# A nanobody against a VRR-NUC domain-containing protein

Target, a VRR-NUC domain-containing protein: MSKKKKLWSKQSIYTTVDGLEVSMDSSWETAFAKRLDELGVKWVRDESMHFLYHTIRGRKRKYIPDFYLPDYGVYIEVKGYWTDAARHKMKDVQEKNPIKIVILESLDEINNFEVPLI

Starting nanobody, numbered sequentially along its chain: QVQLVESGGGLVQPGGSLRLSCAASGFTFSKYSMAWFRQAPGKEREGVSWLSSFFRRPTYVDSVKDRFTISRHNANNTVYLQMNMLKPEDTAIYYCAASDADNLRLSPGFFYYWGQGTQVTVSS

Backbone model:
């Protein structure tokens, strides 16, 4: 994977273990889907799962998490680059919504992801 | 209103031990990731250890592995840092921090709530 800025993020179609085709917005999202499938962890990626937040300037916007893990009740954000706007978004969405977000910030974290024992 | 209050700092000789405590209030404690950061004079604040609410394994910066232990006690809304085999380079103000997001890194930009700090001095 290139270390250049994410201006070249590659969209792709990932085929789930059940044969469903799911759109991915980056190679890191594809890597995480593969990791979850290796672990046998159910996951959902669905734009209808959105949460409202307000930007720094007060605009109402939607946040769509990268994944949802229904067996654990957590949302996943795969994020390698942070801007002030992105930091504000993550703070505001969690202040305004009763959701749990787990953030993966590197390919190593993605590839070594583990779930807690239930 | 979220409050974090550190205690347990002090002066200790090299090789000694201290236990820091951070009492938390104003939120559902068990759902928050808790972390310790430290800042030595003239240096940037650095992560020491954290305990995610989702990931069960504690995480430590390499310089304190096998010497420091983070733990949380949900019944009294307290996180602890047991510091053993203390060295002069451990001298710093130690801060407790909390976030409702979970991450695998000690990134201060995602810890939204901070205590006022407790001084730890390791000197002969």
């Amino acid at each position: 994977m290139s270390k250049k800025k994410k201006l070249w993020s590659k969209q792709s179609i990932y085929t789930t273990v059940d044969g469903l085709e799911v759109s991915m917005d980056s190679s890191w999202e594809t890597a995480f889907a593969k990791r979850l499938d290796e672990l046998g962890v159910k996951w959902v990626r669905d734009e209808s799962m959105h949460f409202l937040y307000h930007t720094i300037r007060g605009r109402k916007r939607k946040y769509i998490p990268d994944f949802y893990l229904p067996d654990y009740g957590v949302y996943i954000e795969v994020k390698g680059y942070w801007t002030d706007a992105a930091r504000h978004k993550m703070k505001d969405v969690q202040e305004k919504n009763p959701i749990k977000i787990v953030i993966l910030e590197s390919l190593d974290e993605i590839n070594n992801f583990e779930v807690p024992l239930i | 209103q979220v409050q974090l209050v550190e205690s347990g700092g002090g002066l200790v000789q090299p090789g000694g031990s201290l236990r820091l405590s951070c009492a938390a209030s104003g939120f559902t404690f068990s759902k928050y990731s808790m972390a310790w950061f430290r800042q030595a004079p003239g240096k940037e604040r650095e992560g020491v250890s954290w305990l995610s609410s989702f990931f069960r394994r504690p995480t430590y910066v390499d310089s304190v592995k096998d010497r420091f232990t983070i733990s949380r006690h949900n019944a009294n809304n307290t996180v602890y840092l047991q510091m053993n085999m203390l060295k002069p380079e451990d001298t710093a103000i130690y801060y407790c921090a909390a976030s409702d997001a979970d991450n695998l890194r000690l990134s201060p930009g995602f810890f939204y709530y901070w205590g006022q700090g407790t001084q730890v001095t390791v000197s002969s």

All structures and outcomes here come from computation, and none from measurement.

## CDR3 along the target's strand

The first variant changes binder alanine 101, whose backbone hydrogen-bonds to target Gln94, to leucine. It is predicted to bind more tightly than the start and becomes the running best. The leucine rests against target Gln94, Ile101 and Ile103, probably filling a largely nonpolar space between helix and strand that a methyl group cannot.

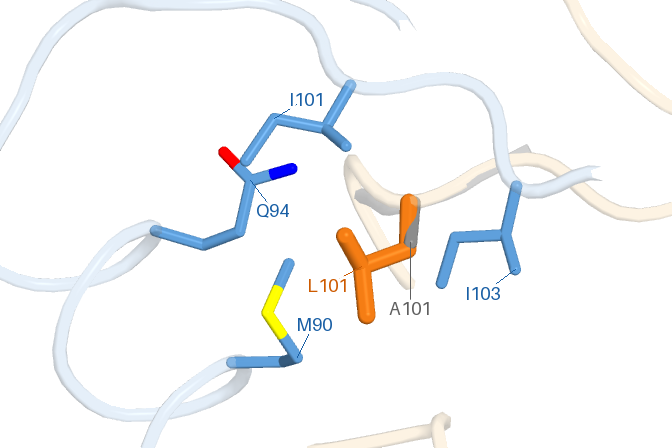
Binder alanine 101 (gray) to leucine (orange), with target Met90, Gln94, Ile101 and Ile103 in blue. In every panel, a dashed line is a polar contact in that particular model; the text counts only contacts that most of the models share.

Next door, binder aspartate 102 goes to tryptophan. The aspartate touches target Val102, forms a salt bridge with Lys100, and pairs its backbone with target Ile101 and Ile103. Computed binding goes down sharply, so aspartate stays. No reliable complex emerges, but lost charge pairing and added bulk are both plausible causes.

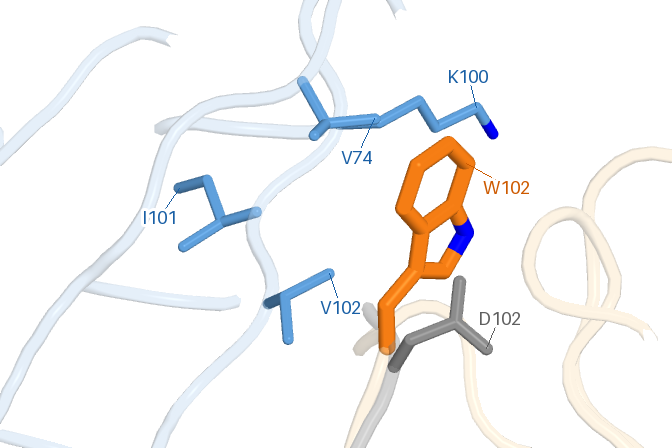
Binder aspartate 102 to tryptophan, near target Val74, Lys100, Ile101 and Val102.

Another variant takes binder aspartate 102 to isoleucine, glycine 109 to tryptophan and phenylalanine 110 to glutamate. The aspartate holds the target's strand, the glycine grazes target Arg87, and the phenylalanine lies against target Trp82 and Ile103. Predicted to bind far more weakly, the variant is dropped. Its placement is uncertain, and any of the replacements could be responsible.

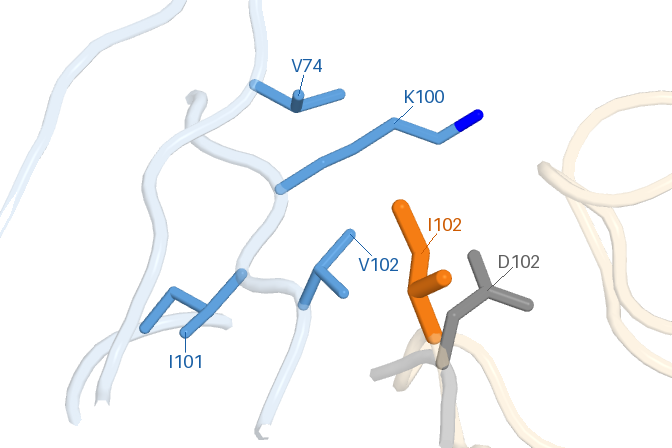
Binder aspartate 102 to isoleucine, near target Val74, Lys100, Ile101 and Val102.

## Around target Lys100 and the neighboring hydrophobic patch

Binder serine 53 to asparagine comes with serine 99 to proline and tyrosine 113 to histidine. Ser53 hydrogen-bonds to target Lys100, Ser99 brushes that lysine, and Tyr113 just reaches target Glu95. Computed binding falls steeply, and none is kept. The model cannot place this variant with confidence; crowding at the lysine or a proline-distorted CDR3 might be why.

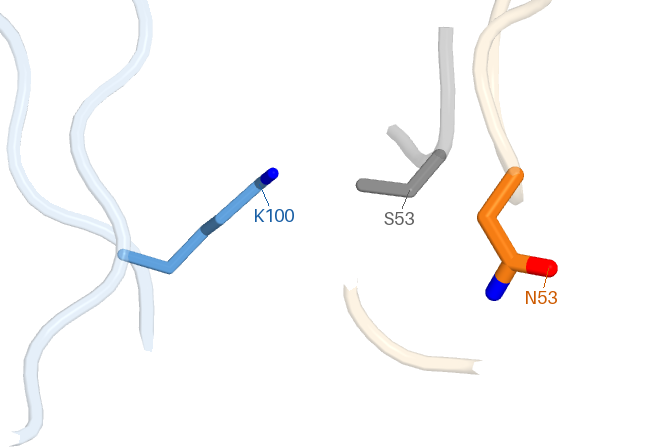
Binder serine 53 to asparagine beside target Lys100, with the variant laid onto the earlier design's pose.

The next replacements are binder phenylalanine 54 to valine and tyrosine 112 to serine. Phe54, in CDR2, sits in a hydrophobic patch of target Tyr72, Val74, Val102, Phe113 and Pro116, while Tyr112 leans on Lys91 and Gln94 of the target's helix. The variant is predicted to bind much more weakly and is set aside. There is no dependable structure, though removing both rings presumably gives up considerable buried surface.

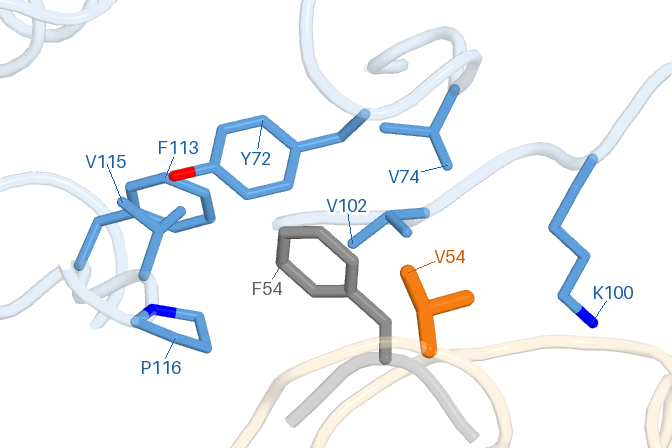
Binder phenylalanine 54 to valine, among target Tyr72, Val74, Val102, Phe113 and Pro116.

In CDR1, binder lysine 31, whose backbone hydrogen-bonds to target Lys100, changes to methionine. Computed binding is essentially unchanged, and the running best stands. The bond survives, as a backbone contact can with either side chain. Binder Arg56 gains a hydrogen bond to the backbone of target Leu117, without evident benefit.

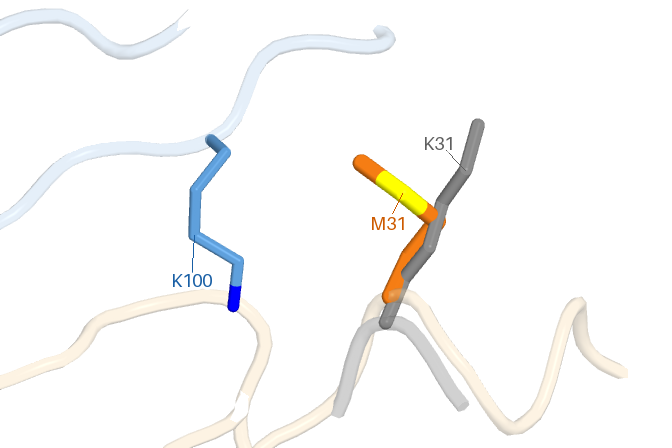
Binder lysine 31 to methionine, beside target Lys100.

## The target's helix, strand and patch

A CDR3 variant changes binder aspartate 100 to threonine, tyrosine 112 to phenylalanine and tyrosine 113 to arginine. Asp100 contacts target Gln94 and makes a backbone hydrogen bond to Lys100; the tyrosines meet the helix, one at Lys91 and Gln94, the other faintly at Glu95. Computed binding goes up, and all three carry forward.

Thr100 hydrogen-bonds to target Gln94 and the backbone of Ile99, and pairs backbones with target Ile101. Phe112 lies on target Gln94 and Glu95, while Arg113 has no lasting contact. Binder Ser33 and Ser99 gain hydrogen bonds to target Lys100 and Gln94 respectively, and binder Phe54 reaches target Val115. The richer polar network may explain the gain, although no single replacement can be credited.

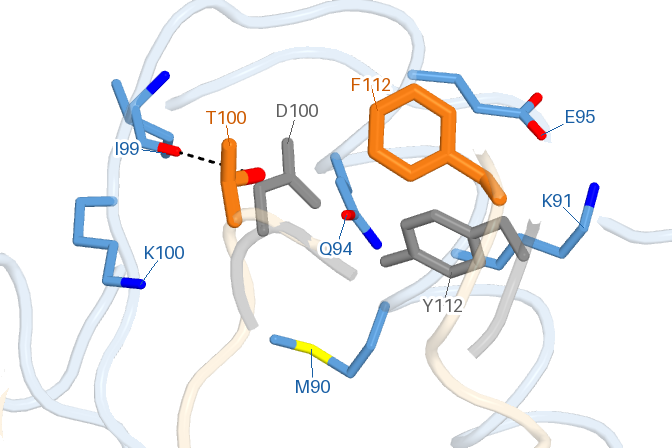
Binder aspartate 100 to threonine and tyrosine 112 to phenylalanine, with target Lys91, Gln94, Glu95, Ile99 and Lys100.

Binder phenylalanine 54 to valine returns, now with leucine 104 to phenylalanine. The old ring occupies the hydrophobic patch, and the leucine touches target Glu109. This pair is predicted to bind more weakly and is not kept. Val54 meets target Lys100, Val102 and Pro116 and pairs backbones with Leu117, but leaves target Tyr72, Val74, Phe113 and Val115. Since Phe104 adds contact with target Leu104, the poorly filled patch is the likelier cause.

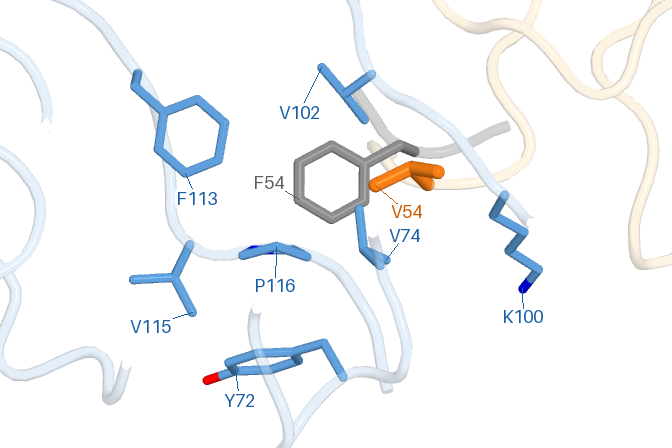
Binder phenylalanine 54 to valine, with target Tyr72, Val74, Lys100, Val102, Phe113 and Pro116.

Binder lysine 31 to methionine is now combined with leucine 101 to isoleucine. The lysine has its backbone bond to target Lys100, and the leucine touches target Met90, Gln94, Ile101 and Ile103. Tighter binding is predicted, making this the running best. Met31 keeps the bond and lies along target Pro98, Ile99 and Lys100. The new isoleucine retains target Met90, Gln94 and Ile103, and binder Phe110 regains target Ile103. Methionine alone was neutral earlier, so the branched isoleucine may be what helps, but methionine's new contacts in this background could also matter.

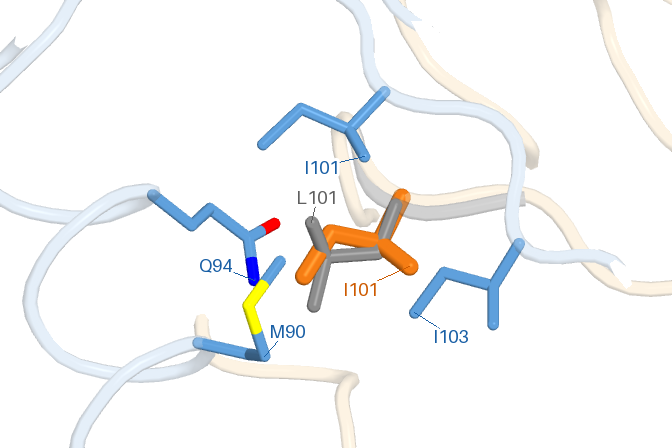
Binder leucine 101 to isoleucine, with target Met90, Gln94, Ile101 and Ile103.

Changing binder phenylalanine 54 to tyrosine adds a hydroxyl to the ring in the hydrophobic patch. Computed binding goes down, and phenylalanine remains. Tyrosine keeps the patch contacts except target Val115, but binder Ser53 loses its hydrogen bond to target Lys100, Thr100 loses one to target Gln94, and Arg56 leaves target Pro116. Accommodating a polar group here probably shifts the surrounding loops.

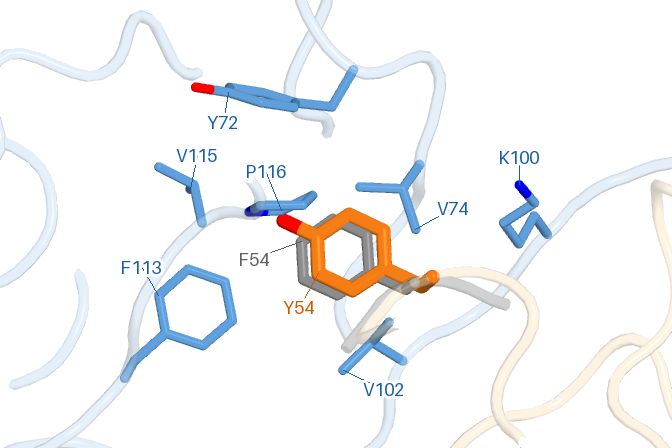
Binder phenylalanine 54 to tyrosine, among target Tyr72, Val74, Val102, Phe113, Val115 and Pro116.

## The middle of CDR3 and the flanking loops

Binder serine 107, which has no consistent partner on the target, changes to leucine. Predicted binding holds level, so serine stays. The leucine finds no partner either, which suggests that this position lies outside the interface.

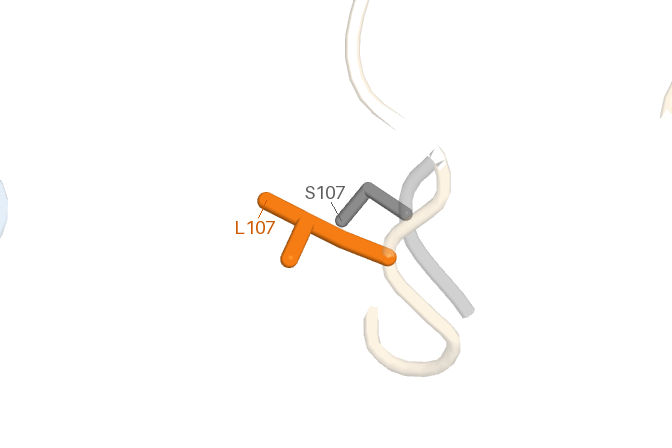
Binder serine 107 to leucine, with no target residue close enough to draw.

The next variant takes binder phenylalanine 55 to glutamate, arginine 105 to histidine and phenylalanine 112 to tryptophan. Phe55 covers target Val102 and Phe113, Arg105 skims target Glu105 and Glu109, and Phe112 rests on target Gln94 and Glu95. A large drop in computed binding leaves the running best in place. No trustworthy arrangement is found; a charge beside the hydrophobic patch is one suspect, but the effects cannot be separated.

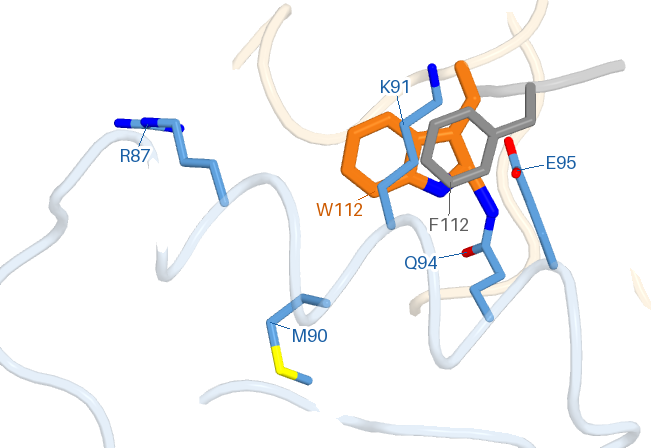
Binder phenylalanine 112 to tryptophan, with target Arg87, Met90, Lys91, Gln94 and Glu95.

Binder asparagine 103, hydrogen-bonded to target Glu105, goes to lysine. The variant is predicted to bind about as well and is not adopted. Lysine forms a salt bridge with that glutamate and touches target Ile103, which binder Phe110 lets go. The gain and loss may simply cancel.

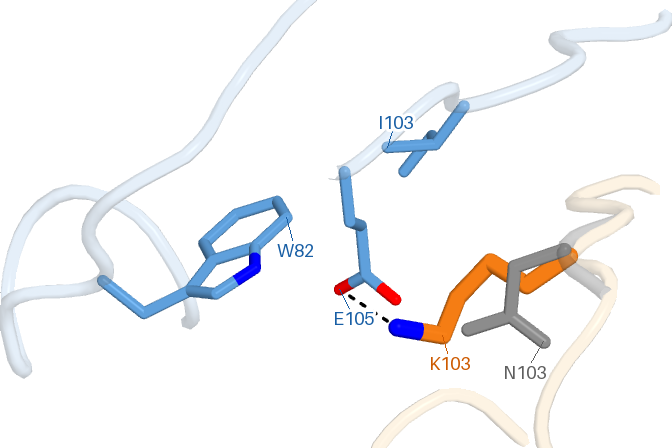
Binder asparagine 103 to lysine, with target Trp82, Ile103 and Glu105.

Binder methionine 31 to arginine is tried with serine 33 to threonine and isoleucine 101 to valine. Met31 lies along target Pro98 through Lys100, Ser33 bonds to that lysine, and the isoleucine contacts target Met90, Gln94 and Ile103. Computed binding goes down, and the variant is discarded. Arg31 scarcely reaches the lysine, Thr33 disengages, and Val101 trades target Met90 for target Ile101. These losses seem to outweigh a new salt bridge from binder Arg105 to target Glu109.

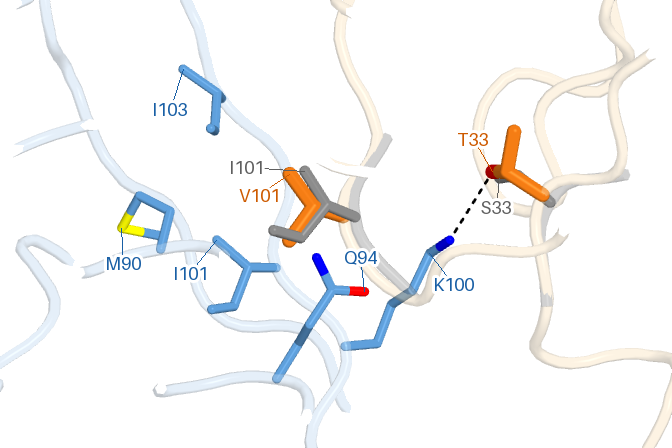
Binder isoleucine 101 to valine and serine 33 to threonine, with target Met90, Gln94, Lys100, Ile101 and Ile103.

Binder asparagine 103, still bonded to target Glu105, now changes to proline. This variant is predicted to bind more tightly and takes over as the running best. Proline only brushes target Ile103 and Glu105. Around it, however, binder Ile101 reaches target Ile101, binder Leu104 reaches target Leu104, and the backbone of binder Gly109 bonds to target Arg87, while CDR2 sheds some contacts. Proline's restricted backbone probably favors a CDR3 shape that fits the target.

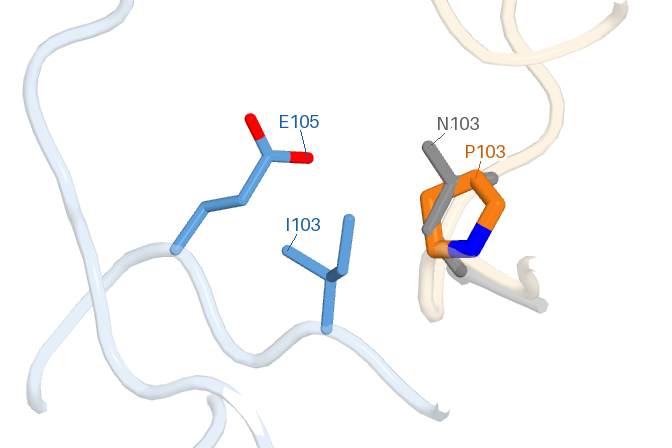
Binder asparagine 103 to proline, with target Ile103 and Glu105.

## The strand and the nonpolar surfaces beside it

Binder methionine 31 to valine accompanies threonine 100 to asparagine and aspartate 102 to valine. Met31 touches target Pro98 and Ile99, Thr100 bonds to target Gln94 and Ile101, and Asp102 has its strand pairing and salt bridge to target Lys100. Predicted binding is far weaker, so none carries forward. The backbone pairing survives and Asn100 adds hydrogen bonds, but Val31 hardly meets the target. The salt bridge disappears, as do the side-chain hydrogen bonds of binder Ser33, Ser53 and Ser99. Depriving target Lys100 of its partners is a likely cause.

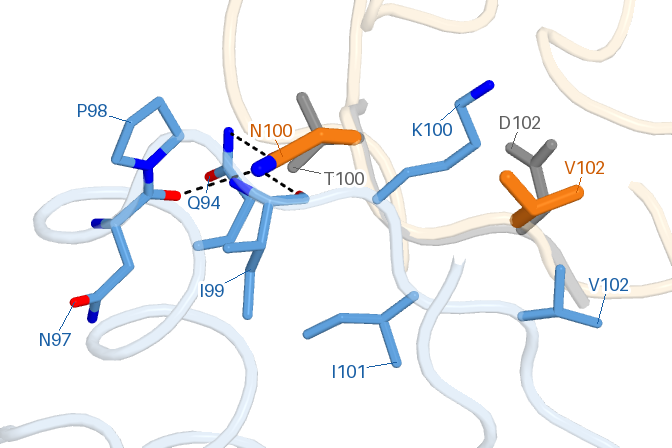
Binder threonine 100 to asparagine and aspartate 102 to valine, with target Gln94 and Asn97 through Val102.

Another variant changes binder phenylalanine 54 to leucine and phenylalanine 112 to leucine. The former fills the hydrophobic patch, and the latter now rests on target Met90 and Lys91. Computed binding goes down a long way, and both rings stay. Leu54 touches target Val74 and Lys100 and pairs backbones with Leu117, abandoning most of the patch. Leu112 shifts to target Lys91, Gln94 and Glu95, and CDR3 loses target Leu104 and Arg87. Leucine apparently cannot stand in for a flat ring at one or both sites.

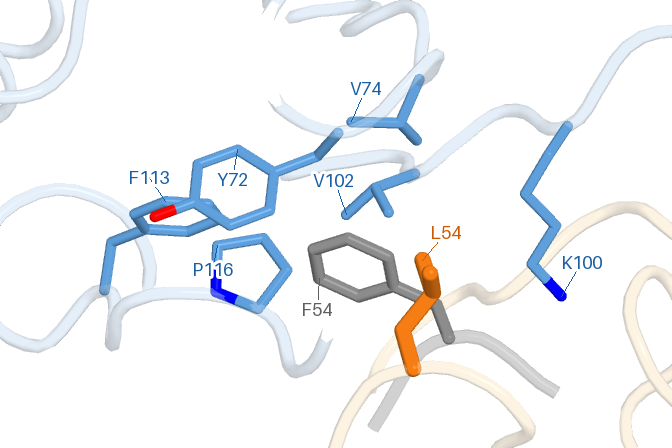
Binder phenylalanine 54 to leucine, with target Tyr72, Val74, Lys100, Val102, Phe113 and Pro116.

Binder leucine 104, lying against target Leu104 and Glu109, changes to phenylalanine. Computed binding hardly moves, and leucine is retained. The ring keeps both partners and adds target Asn112, and its backbone pairs with target Ile103. CDR2 recovers some contacts, while binder Gly109 loses its bond to target Arg87. The contacts alone do not explain why nothing is gained.

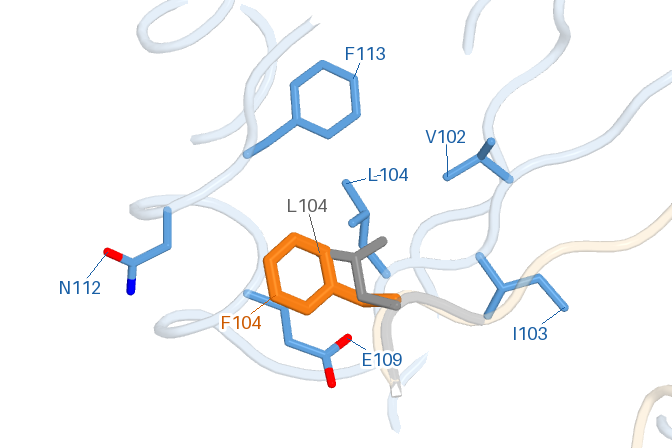
Binder leucine 104 to phenylalanine, with target Ile103, Leu104, Glu109 and Asn112.

## The whole interface

The best design overall differs from the start by binder Met31, Thr100, Ile101, Pro103, Phe112 and Arg113. It is predicted to bind far more tightly, with a confidently modelled interface.

Final nanobody: QVQLVESGGGLVQPGGSLRLSCAASGFTFSMYSMAWFRQAPGKEREGVSWLSSFFRRPTYVDSVKDRFTISRHNANNTVYLQMNMLKPEDTAIYYCAASTIDPLRLSPGFFFRWGQGTQVTVSS

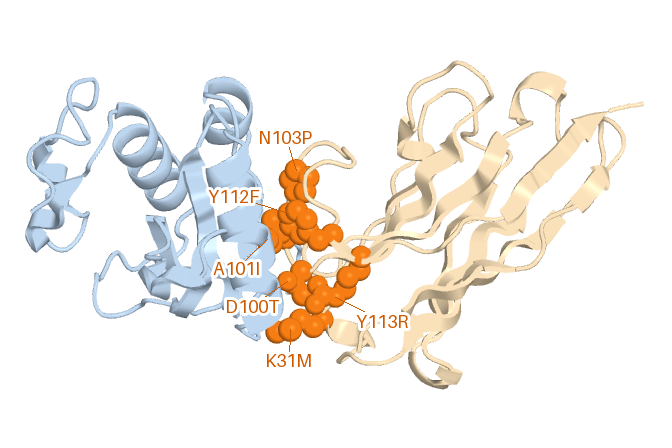
The final complex, with the target pale blue, the binder pale orange and side chains that differ from the start as orange spheres.

The predictions favor a CDR3 that pairs its backbone with target Ile101 and Ile103. They favor aspartate at binder position 102 and serines at 33 and 53 around target Lys100, with binder Ser99 and Thr100 bonding to target Gln94. Proline suits binder position 103, apparently by shaping the loop.

Around this polar center, the favored binder side chains are nonpolar: phenylalanine at 54 in the hydrophobic patch, leucine or isoleucine at 101 between helix and strand, aromatic rings at 110 and 112, and possibly methionine at 31. Position 104 accepts leucine or phenylalanine, and 107 serine or leucine. The predictions argue against replacing binder Asp102 with a hydrophobic residue or adding a hydroxyl to Phe54. Shrinking that ring also looks unfavorable, though the evidence comes only from combined replacements.